The target was a tyrosine specific protein phosphatases domain-containing protein from Pseudovibrio.

Target sequence: MAQTYPIATIPLNNGGRIGMAPLPGRFTCIFNDVEEITDWFPQIVVSLTLPSEAVKPEGPDLGELLSERGISWYGFPLKDFDIPKPHSKSVWDELSTVLHDCLNHGGSVMLHCRGGCGRSGMVALRLLRERGLTRKRALQDVRAAQPFAVETEHQLGWGNFGFEYGPTPSSAGAWYDDANPIMTSDNAAILYR

Starting nanobody, numbered sequentially along the chain: QVQLVESGGGSVQAGGSLRLSCAASGNTSGIKVMGWFRQGPGKEREGVASISRSSGSTYYTDSVKGRFTISQDNAKNTIYLQMNSLKPEDTAMYFCAGTNYLVDLEPDEEYYQYWGRGTQVTVSS

In silico complex, binder last:
Amino acid sequence: MAQTYPIATIPLNNGGRIGMAPLPGRFTCIFNDVEEITDWFPQIVVSLTLPSEAVKPEGPDLGELLSERGISWYGFPLKDFDIPKPHSKSVWDELSTVLHDCLNHGGSVMLHCRGGCGRSGMVALRLLRERGLTRKRALQDVRAAQPFAVETEHQLGWGNFGFEYGPTPSSAGAWYDDANPIMTSDNAAILYR
Amino acid sequence: QVQLVESGGGSVQAGGSLRLSCAASGNTSGIKVMGWFRQGPGKEREGVASISRSSGSTYYTDSVKGRFTISQDNAKNTIYLQMNSLKPEDTAMYFCAGTNYLVDLEPDEEYYQYWGRGTQVTVSS
Repeated sequence: MAQTYPIATIPLNNGGRIGMAPLPGRFTCIFNDVEEITDWFPQIVVSLTLPSEAVKPEGPDLGELLSERGISWYGFPLKDFDIPKPHSKSVWDELSTVLHDCLNHGGSVMLHCRGGCGRSGMVALRLLRERGLTRKRALQDVRAAQPFAVETEHQLGWGNFGFEYGPTPSSAGAWYDDANPIMTSDNAAILYR
Repeated sequence: QVQLVESGGGSVQAGGSLRLSCAASGNTSGIKVMGWFRQGPGKEREGVASISRSSGSTYYTDSVKGRFTISQDNAKNTIYLQMNSLKPEDTAMYFCAGTNYLVDLEPDEEYYQYWGRGTQVTVSS
């Protein structure tokens, strides 16, 4: 039994899944890693790496390899250890709409960065929060799948609060209020399908 | 693979105009955003203008707003940069760039995966 490409899996109540994985081709041949991805059966793969982080810049295009197998690819570039820039809000809103549509229909979304922990964990956390999980349960689910997920304080902040995250005095006050009161078990149950 | 080829550079006096073209070839169907960057003598490369392939939305850096216009002809896989009222400060090597990534239109060269070799624009006073 040779498991060479780990996909940390967060199961959702409706049969959908969120995966977190390292950069395909980082440790082994990219074609082998793409076969492992195909066997996991995602509808969507999101690359959270910069273009310069590709294993071989002139080599096989991951998006092309996935497209040949009927898997939709999206690139949402993030610097290592960082969070999305404020200017990226409209782009994130478009991407997350596509991802939630997939997850709402019981589909699977795989996220990857370089290690499968920091940027992938942050985005997985953001998706679970957008789906109505509390801060505590969302992080618990992410870290049950990948114990080292979410590598920085800023990534935890953006994961939990999205583009409302900020250390300004008004944001700090709103942050306390938003941490718990808007997430009820009823809302979580309704959004958790 | 995607190739980008710029053309239309040259020398012009201040106040003049030039039109740059960038033709994309290869597997171009995945490109989401294309744009222009420039690098002046002894300077870092900076974003100039960008265009969303699907929506046609555009961005311009402040120093070129009102003078430069980016446009696209998707049937020819080509973008253009119409440069009017040129100044000596516009002298630079101009690079076409493209990306399959979902990016905002304010250009950041770290998010672009395809690059042309550049075309020189020289504006004399």

All structures and outcomes were predicted rather than measured, and may not reflect real binding.

The first variant changed four residues in the binder's CDR3 loop: tyrosine 101 to arginine, leucine 102 to proline, glutamate 110 to proline and tyrosine 112 to leucine. Tyr101 had rested against the target's Pro51, Trp73, Gly75 and Pro77, while Leu102 had touched Tyr74 and Leu95 and shared a backbone hydrogen bond with Gly75. Glu110 had formed a salt bridge with target Lys79, and Tyr112 had grazed Pro51. Predicted binding deteriorated sharply, so the starting design remained the baseline. No reliable pose emerged. Proline lacks an amide hydrogen and may have disrupted the backbone pairing, but no single mutation could be blamed.

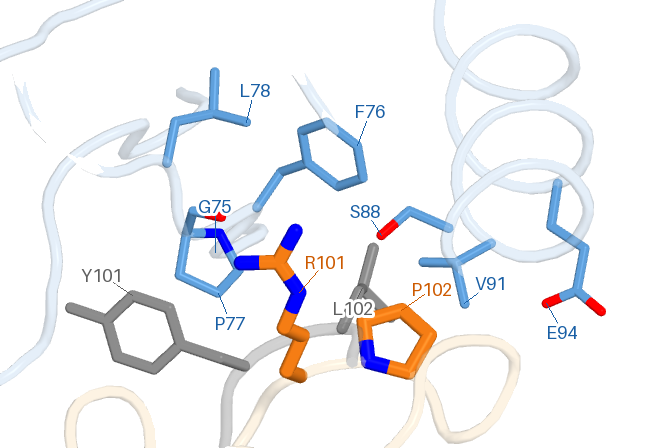
Tyrosine 101 to arginine and leucine 102 to proline, overlaid on the baseline pose near target Gly75 and Pro77, with old side chains gray, new ones orange and target residues blue. Here and below, any dashes link polar atoms that lie close in one sampled model; some don't hold up in repeat predictions, and the text doesn't count them.

Mutating tyrosine 111 to asparagine replaced a CDR3 ring that lay against target Leu50 and Pro77. Once this change was made, the modelled interaction was essentially preserved, and the baseline was kept. Asn111 touched Pro77 but not Leu50, suggesting that the ring's contact with Leu50 was dispensable.

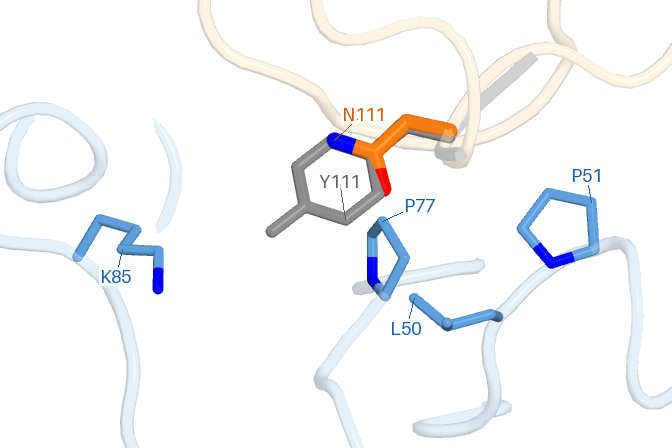
Tyrosine 111 to asparagine, beside target Leu50 and Pro77.

Changing tyrosine 101 to leucine put a branched aliphatic group in place of the ring that met target Pro51, Trp73, Gly75 and Pro77. This variant was predicted to bind far worse and was dropped. It could not be placed on the target with confidence. Flat aromatic rings often stack well against proline, and hydrophobicity alone was apparently no substitute for tyrosine.

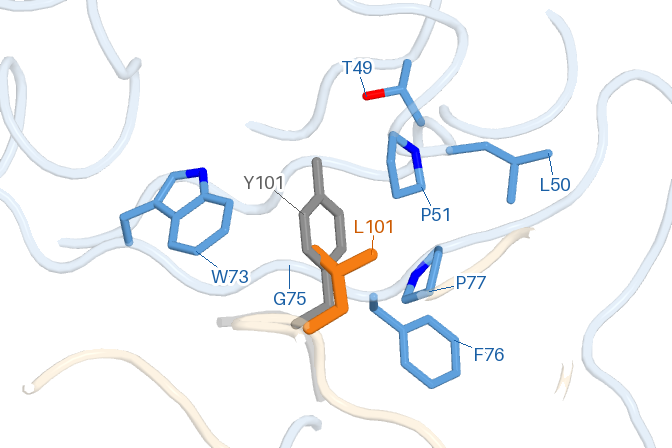
Tyrosine 101 to leucine, with target Pro51, Trp73, Gly75 and Pro77.

The next variant combined asparagine 100 to valine, tyrosine 101 to phenylalanine, aspartate 104 to serine and glutamate 106 to aspartate. In the baseline CDR3, Asn100 and Tyr101 both contacted target Trp73, Asp104 lay against His87, and Glu106 brushed that same histidine. Carrying these mutations, the binder was expected to bind far worse than the baseline, which was retained. Its position on the target was uncertain, and the effects of the four changes could not be separated.

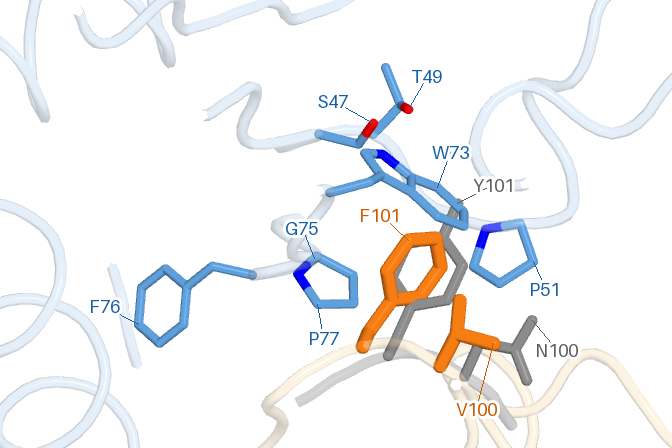
Tyrosine 101 to phenylalanine and asparagine 100 to valine, near target Pro51, Trp73 and Pro77.

Mutating tyrosine 101 to glycine removed the whole side chain from the target patch around Pro51 and Trp73. Afterward the computed affinity was lower, and the mutation was not kept. Gly101 only skimmed target Gly75 and Pro77, and binder Leu102 lost its contact with Tyr74. Binder Asp108 gained a salt bridge to target Lys79, and binder Tyr111 reached Lys79 and Lys85, but these additions apparently did not make up for the vacated patch.

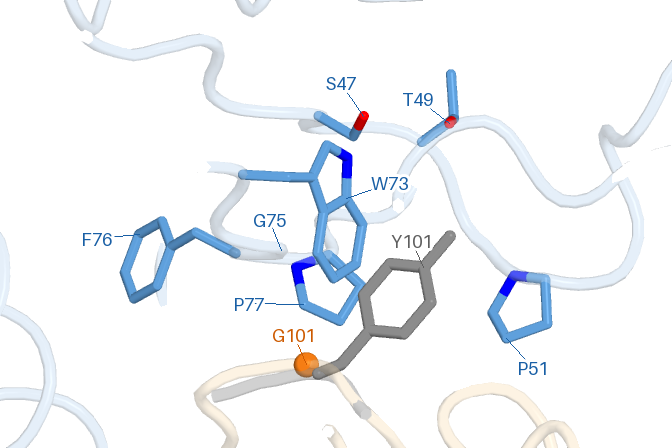
Tyrosine 101 to glycine, facing target Pro51, Trp73, Gly75 and Pro77.

Changing leucine 102 to phenylalanine enlarged the CDR3 residue that touched target Tyr74 and Leu95 and paired with the Gly75 backbone. The result was a decline in predicted binding, and leucine stayed. Phe102 kept the backbone hydrogen bond and lay against the target's helical Val91, Glu94 and Leu95, but no longer against Tyr74. The rigid ring may have fitted beside this helix less comfortably than leucine.

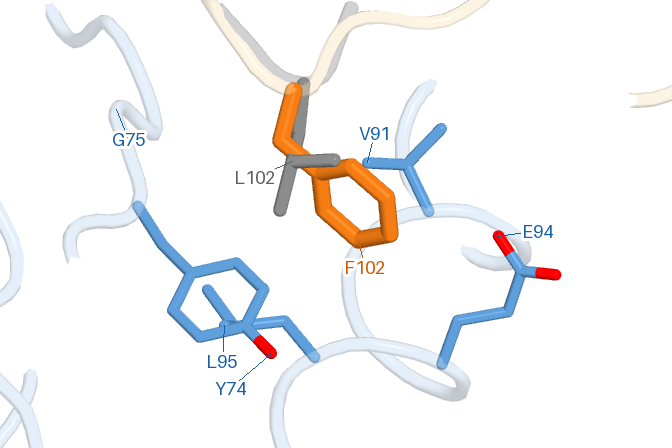
Leucine 102 to phenylalanine, among target Tyr74, Gly75, Val91, Glu94 and Leu95.

Further along CDR3, one variant introduced glutamate 110 to glutamine, tyrosine 111 to glycine, tyrosine 112 to arginine and tyrosine 114 to phenylalanine. Glu110 had paired with target Lys79 and Tyr111 had covered Leu50 and Pro77, whereas Tyr112 and Tyr114 had only grazed Pro51 and Asp61, respectively. Once these mutations were made, the modelled interaction was severely undermined, and none was adopted. No dependable pose was found. Losing a charge and two rings together may have altered both the loop's shape and its contacts.

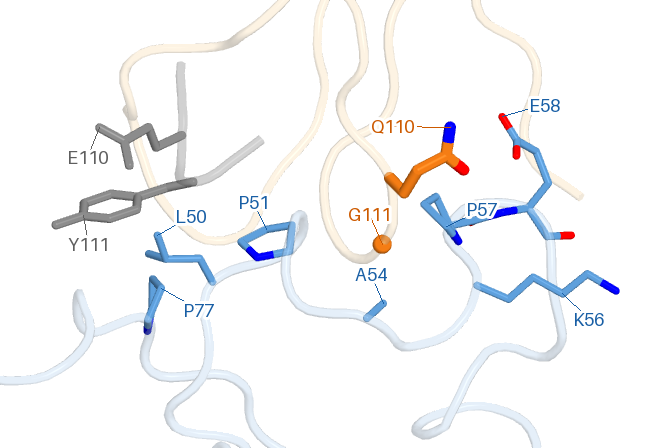
Tyrosine 111 to glycine and glutamate 110 to glutamine, overlaid on the baseline pose near target Leu50, Pro51 and Pro77.

Another variant joined asparagine 27 to threonine in CDR1 with tyrosine 101 to glutamine, aspartate 104 to tyrosine and tyrosine 111 to arginine in CDR3. Asn27 had hydrogen-bonded to target Glu64, Asp104 had touched His87, and both tyrosines had leaned on Pro77. This variant was predicted to bind much more weakly and was set aside. Its contacts could not be assigned reliably. Losing Tyr101 probably contributed, given the earlier single mutations there.

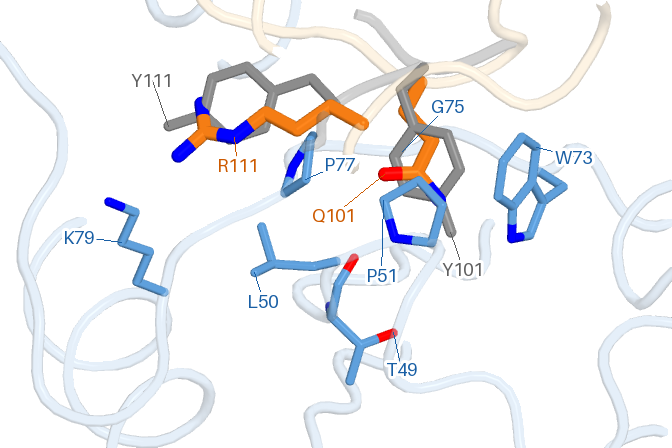
Tyrosine 101 to glutamine and tyrosine 111 to arginine, near target Leu50, Trp73 and Pro77.

On its own, tyrosine 101 to phenylalanine removed just the hydroxyl from the ring contacting target Pro51, Trp73, Gly75 and Pro77. Carrying this mutation, the binder was expected to bind far worse than the baseline, so tyrosine was retained. Phe101 touched the same residues, but the binder's pose shifted. The hydroxyl may have helped set the orientation, although no hydrogen bond had been identified for it and the contacts did not explain so large a loss.

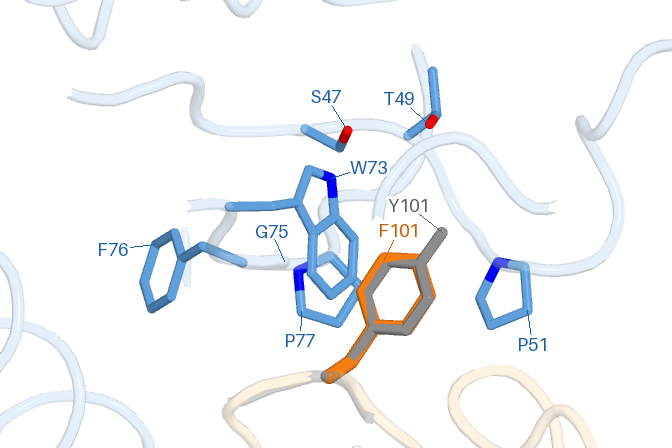
Tyrosine 101 to phenylalanine, with target Pro51, Trp73, Gly75 and Pro77.

Mutating tyrosine 101 to serine offered a hydroxyl without the ring that spanned that same target patch. After this change, the computed affinity was lower, and the baseline stood. Ser101 contacted target Gly75 and Pro77 but fell short of Pro51 and Trp73, and binder Leu102 lost Tyr74. Target Lys85 gained a salt bridge with binder Asp108 and a contact with Tyr111. Ring and hydroxyl both seemed necessary. Serine and glycine perhaps cost less than leucine or phenylalanine because they let the loop make compensating contacts.

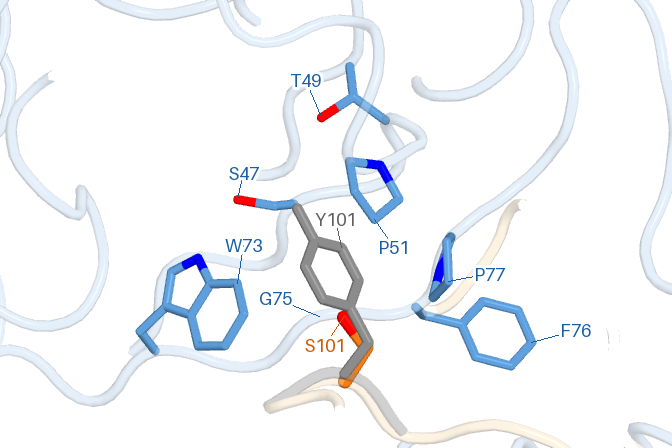
Tyrosine 101 to serine, near target Pro51, Trp73, Gly75 and Pro77.

Changing tyrosine 111 to phenylalanine took the hydroxyl from the ring beside target Leu50 and Pro77. Predicted binding held steady, and the baseline was unchanged. Phe111 kept both contacts, consistent with a tolerant position where the hydroxyl added little.

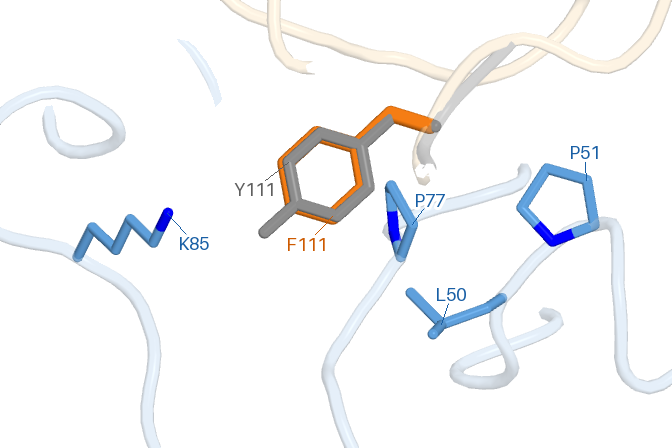
Tyrosine 111 to phenylalanine, beside target Leu50 and Pro77.

Mutating aspartate 104 to tryptophan exchanged a small CDR3 acid next to target His87 for a bulky aromatic residue. With tryptophan in place, the modelled interaction was weakened, and the variant was discarded. Trp104 hydrogen-bonded to His87 and pressed against both it and Ser88. Binder Leu102 gained packing with target Gly75, but binder Val103 lost its contact with Pro77. Accommodating the indole may have pulled the neighbouring part of CDR3 out of position.

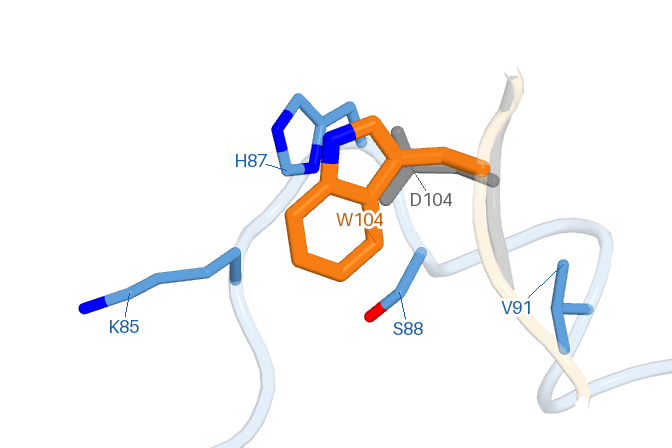
Aspartate 104 to tryptophan, near target His87 and Ser88.

Changing glutamine 113 to glutamate put a negative charge on a CDR3 residue resting against target Pro51. The variant was predicted to bind about as well as the baseline and was not carried forward. Glu113 still touched Pro51, suggesting that this contact depended more on shape than on charge.

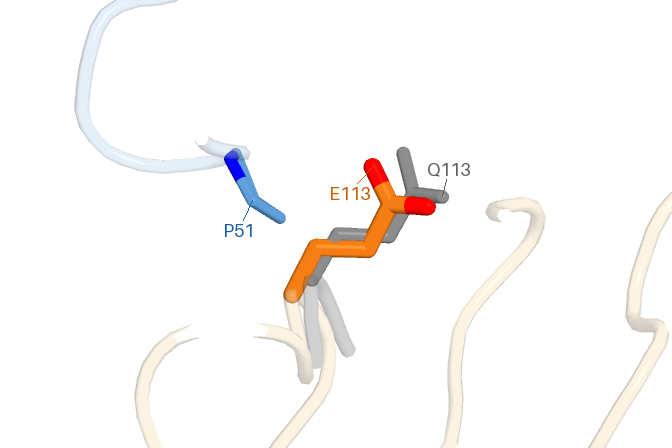
Glutamine 113 to glutamate, beside target Pro51.

Mutating tyrosine 101 to proline replaced the ring lying on target Pro51, Trp73, Gly75 and Pro77 with one that closes onto the backbone. With this mutation, the binder was expected to bind far worse than the baseline, which was kept. No trustworthy pose resulted. Besides removing the tyrosine, proline may have distorted the backbone next to binder Leu102 and its hydrogen bond.

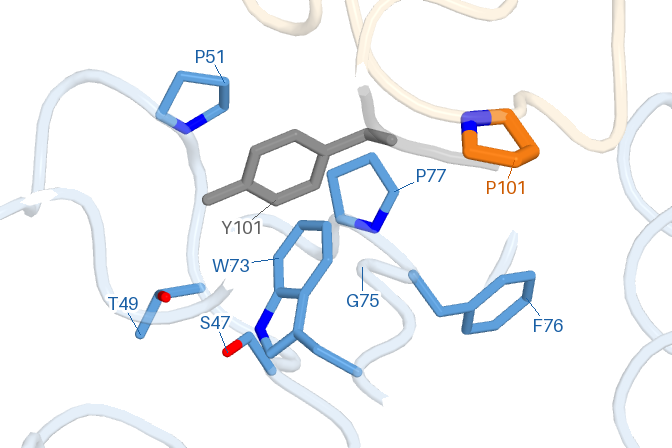
Tyrosine 101 to proline, overlaid on the baseline pose near target Pro51, Trp73, Gly75 and Pro77.

Changing glutamate 110 to aspartate shortened the CDR3 acid that formed a salt bridge with target Lys79. After this mutation, the computed affinity was higher, and the variant became the baseline. Asp110 kept the salt bridge and also packed against Lys79, while binder Asp108 gained its own salt bridge to that lysine. The shorter side chain probably drew the acidic stretch of the loop closer around the positive charge.

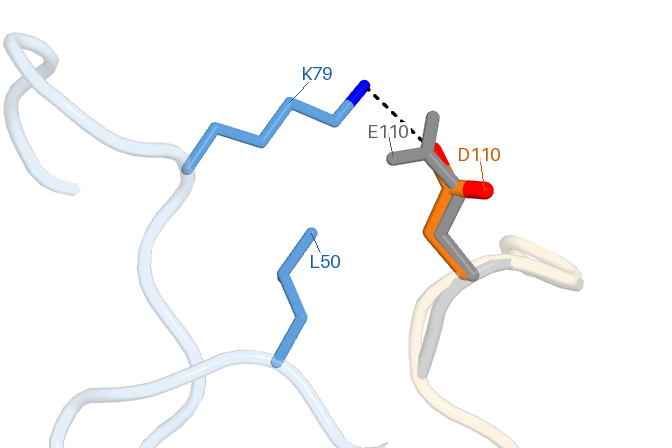
Glutamate 110 to aspartate, with target Leu50 and Lys79.

On this baseline, serine 52 to arginine lengthened a CDR2 residue that had made no consistent contact with the target. Predicted binding stayed about level, and the mutation was not adopted. Arg52 only brushed target Val91, presumably too lightly to matter.

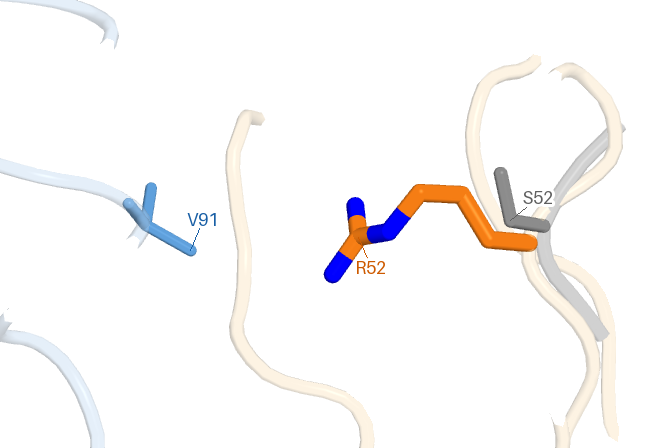
Serine 52 to arginine, near target Val91.

The next variant combined valine 33 to tyrosine in CDR1, serine 52 to arginine in CDR2, and aspartate 108 to glutamate and tyrosine 111 to histidine in CDR3. Val33 and Ser52 had lacked stable target contacts, Asp108 had paired with target Lys79, and Tyr111 had touched Leu50 and Pro77. Once these mutations were made, the modelled interaction was strengthened, and all four joined Asp110 in the new baseline. Arg52 now formed a salt bridge with Glu94 on a target helix, and binder Asn27 added packing against Glu64. Tyr33 made no lasting contact, Glu108 grazed target His87, and His111 retained Pro77. Neither Glu108 nor Asp110 paired with Lys79. The new salt bridge may have helped offset those losses, but arginine alone had been neutral, so the gain could be credited only to the combination.

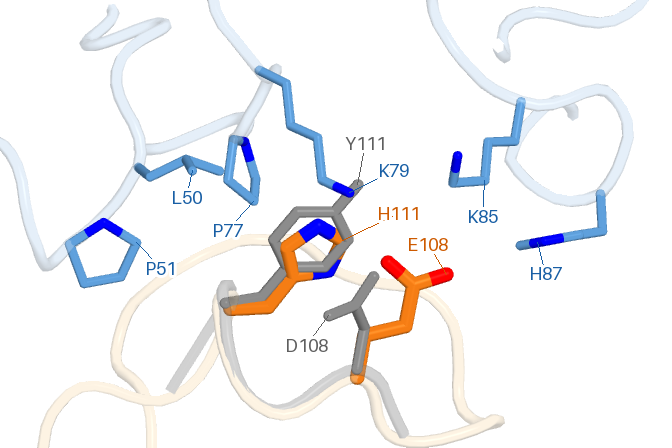
Tyrosine 111 to histidine and aspartate 108 to glutamate, near target Leu50, Pro77, Lys79 and His87.

Leucine 102 to phenylalanine was then tested in this background, where Leu102 already contacted target Val91, Glu94 and Leu95 and hydrogen-bonded to the Gly75 backbone. The variant was predicted to bind worse, and leucine was retained. Phe102 kept the same partners, while binder Asn27 lost its packing against target Glu64. The local contacts did not explain the decline, but its recurrence in two backgrounds suggested that leucine's shape suited the site better.

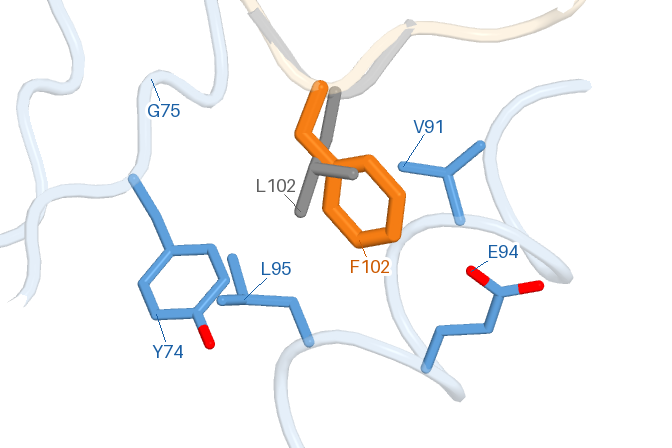
Leucine 102 to phenylalanine, with target Gly75, Val91, Glu94 and Leu95.

The best design overall carried Tyr33, Arg52, Glu108, Asp110 and His111. It was predicted to bind far better than the starting nanobody, and its interface was modelled with confidence.

Final sequence: QVQLVESGGGSVQAGGSLRLSCAASGNTSGIKYMGWFRQGPGKEREGVASIRRSSGSTYYTDSVKGRFTISQDNAKNTIYLQMNSLKPEDTAMYFCAGTNYLVDLEPEEDHYQYWGRGTQVTVSS

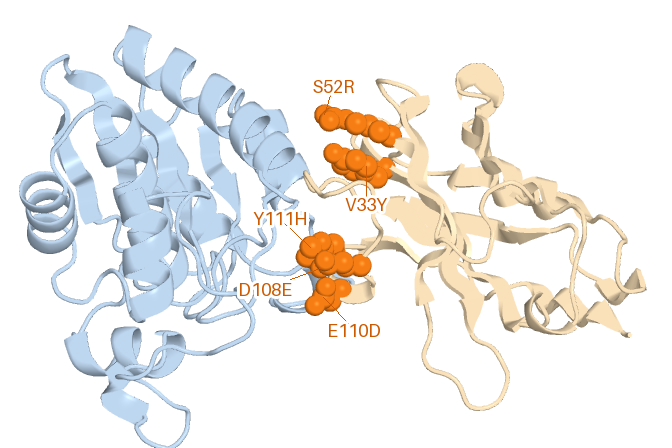
The whole final complex, with the target pale blue, the binder pale orange and side chains that differ from the start as orange spheres.

Overall, the predictions favored a binder whose CDR3 placed tyrosine at 101 against target Pro51, Trp73, Gly75 and Pro77, and leucine at 102 against the helix bearing Val91, Glu94 and Leu95, with its backbone bonded to Gly75. Around this core, binder Asn100 met target Trp73, Val103 met Pro77, Asp104 hydrogen-bonded to His87 and Ser88, and Asn27 and Gln1 bonded to Glu64 and the Gly59 backbone, respectively. Aspartate was preferred to glutamate at binder position 110, although it ended up against target Leu50 rather than Lys79. Arginine at 52 reached target Glu94 only alongside other mutations. Binder position 111 accepted several side chains that kept contact with Pro77, and 113 accepted glutamine or glutamate against Pro51. The predictions argued against replacing Tyr101, even with phenylalanine, and against bulky aromatic residues at 102 or 104.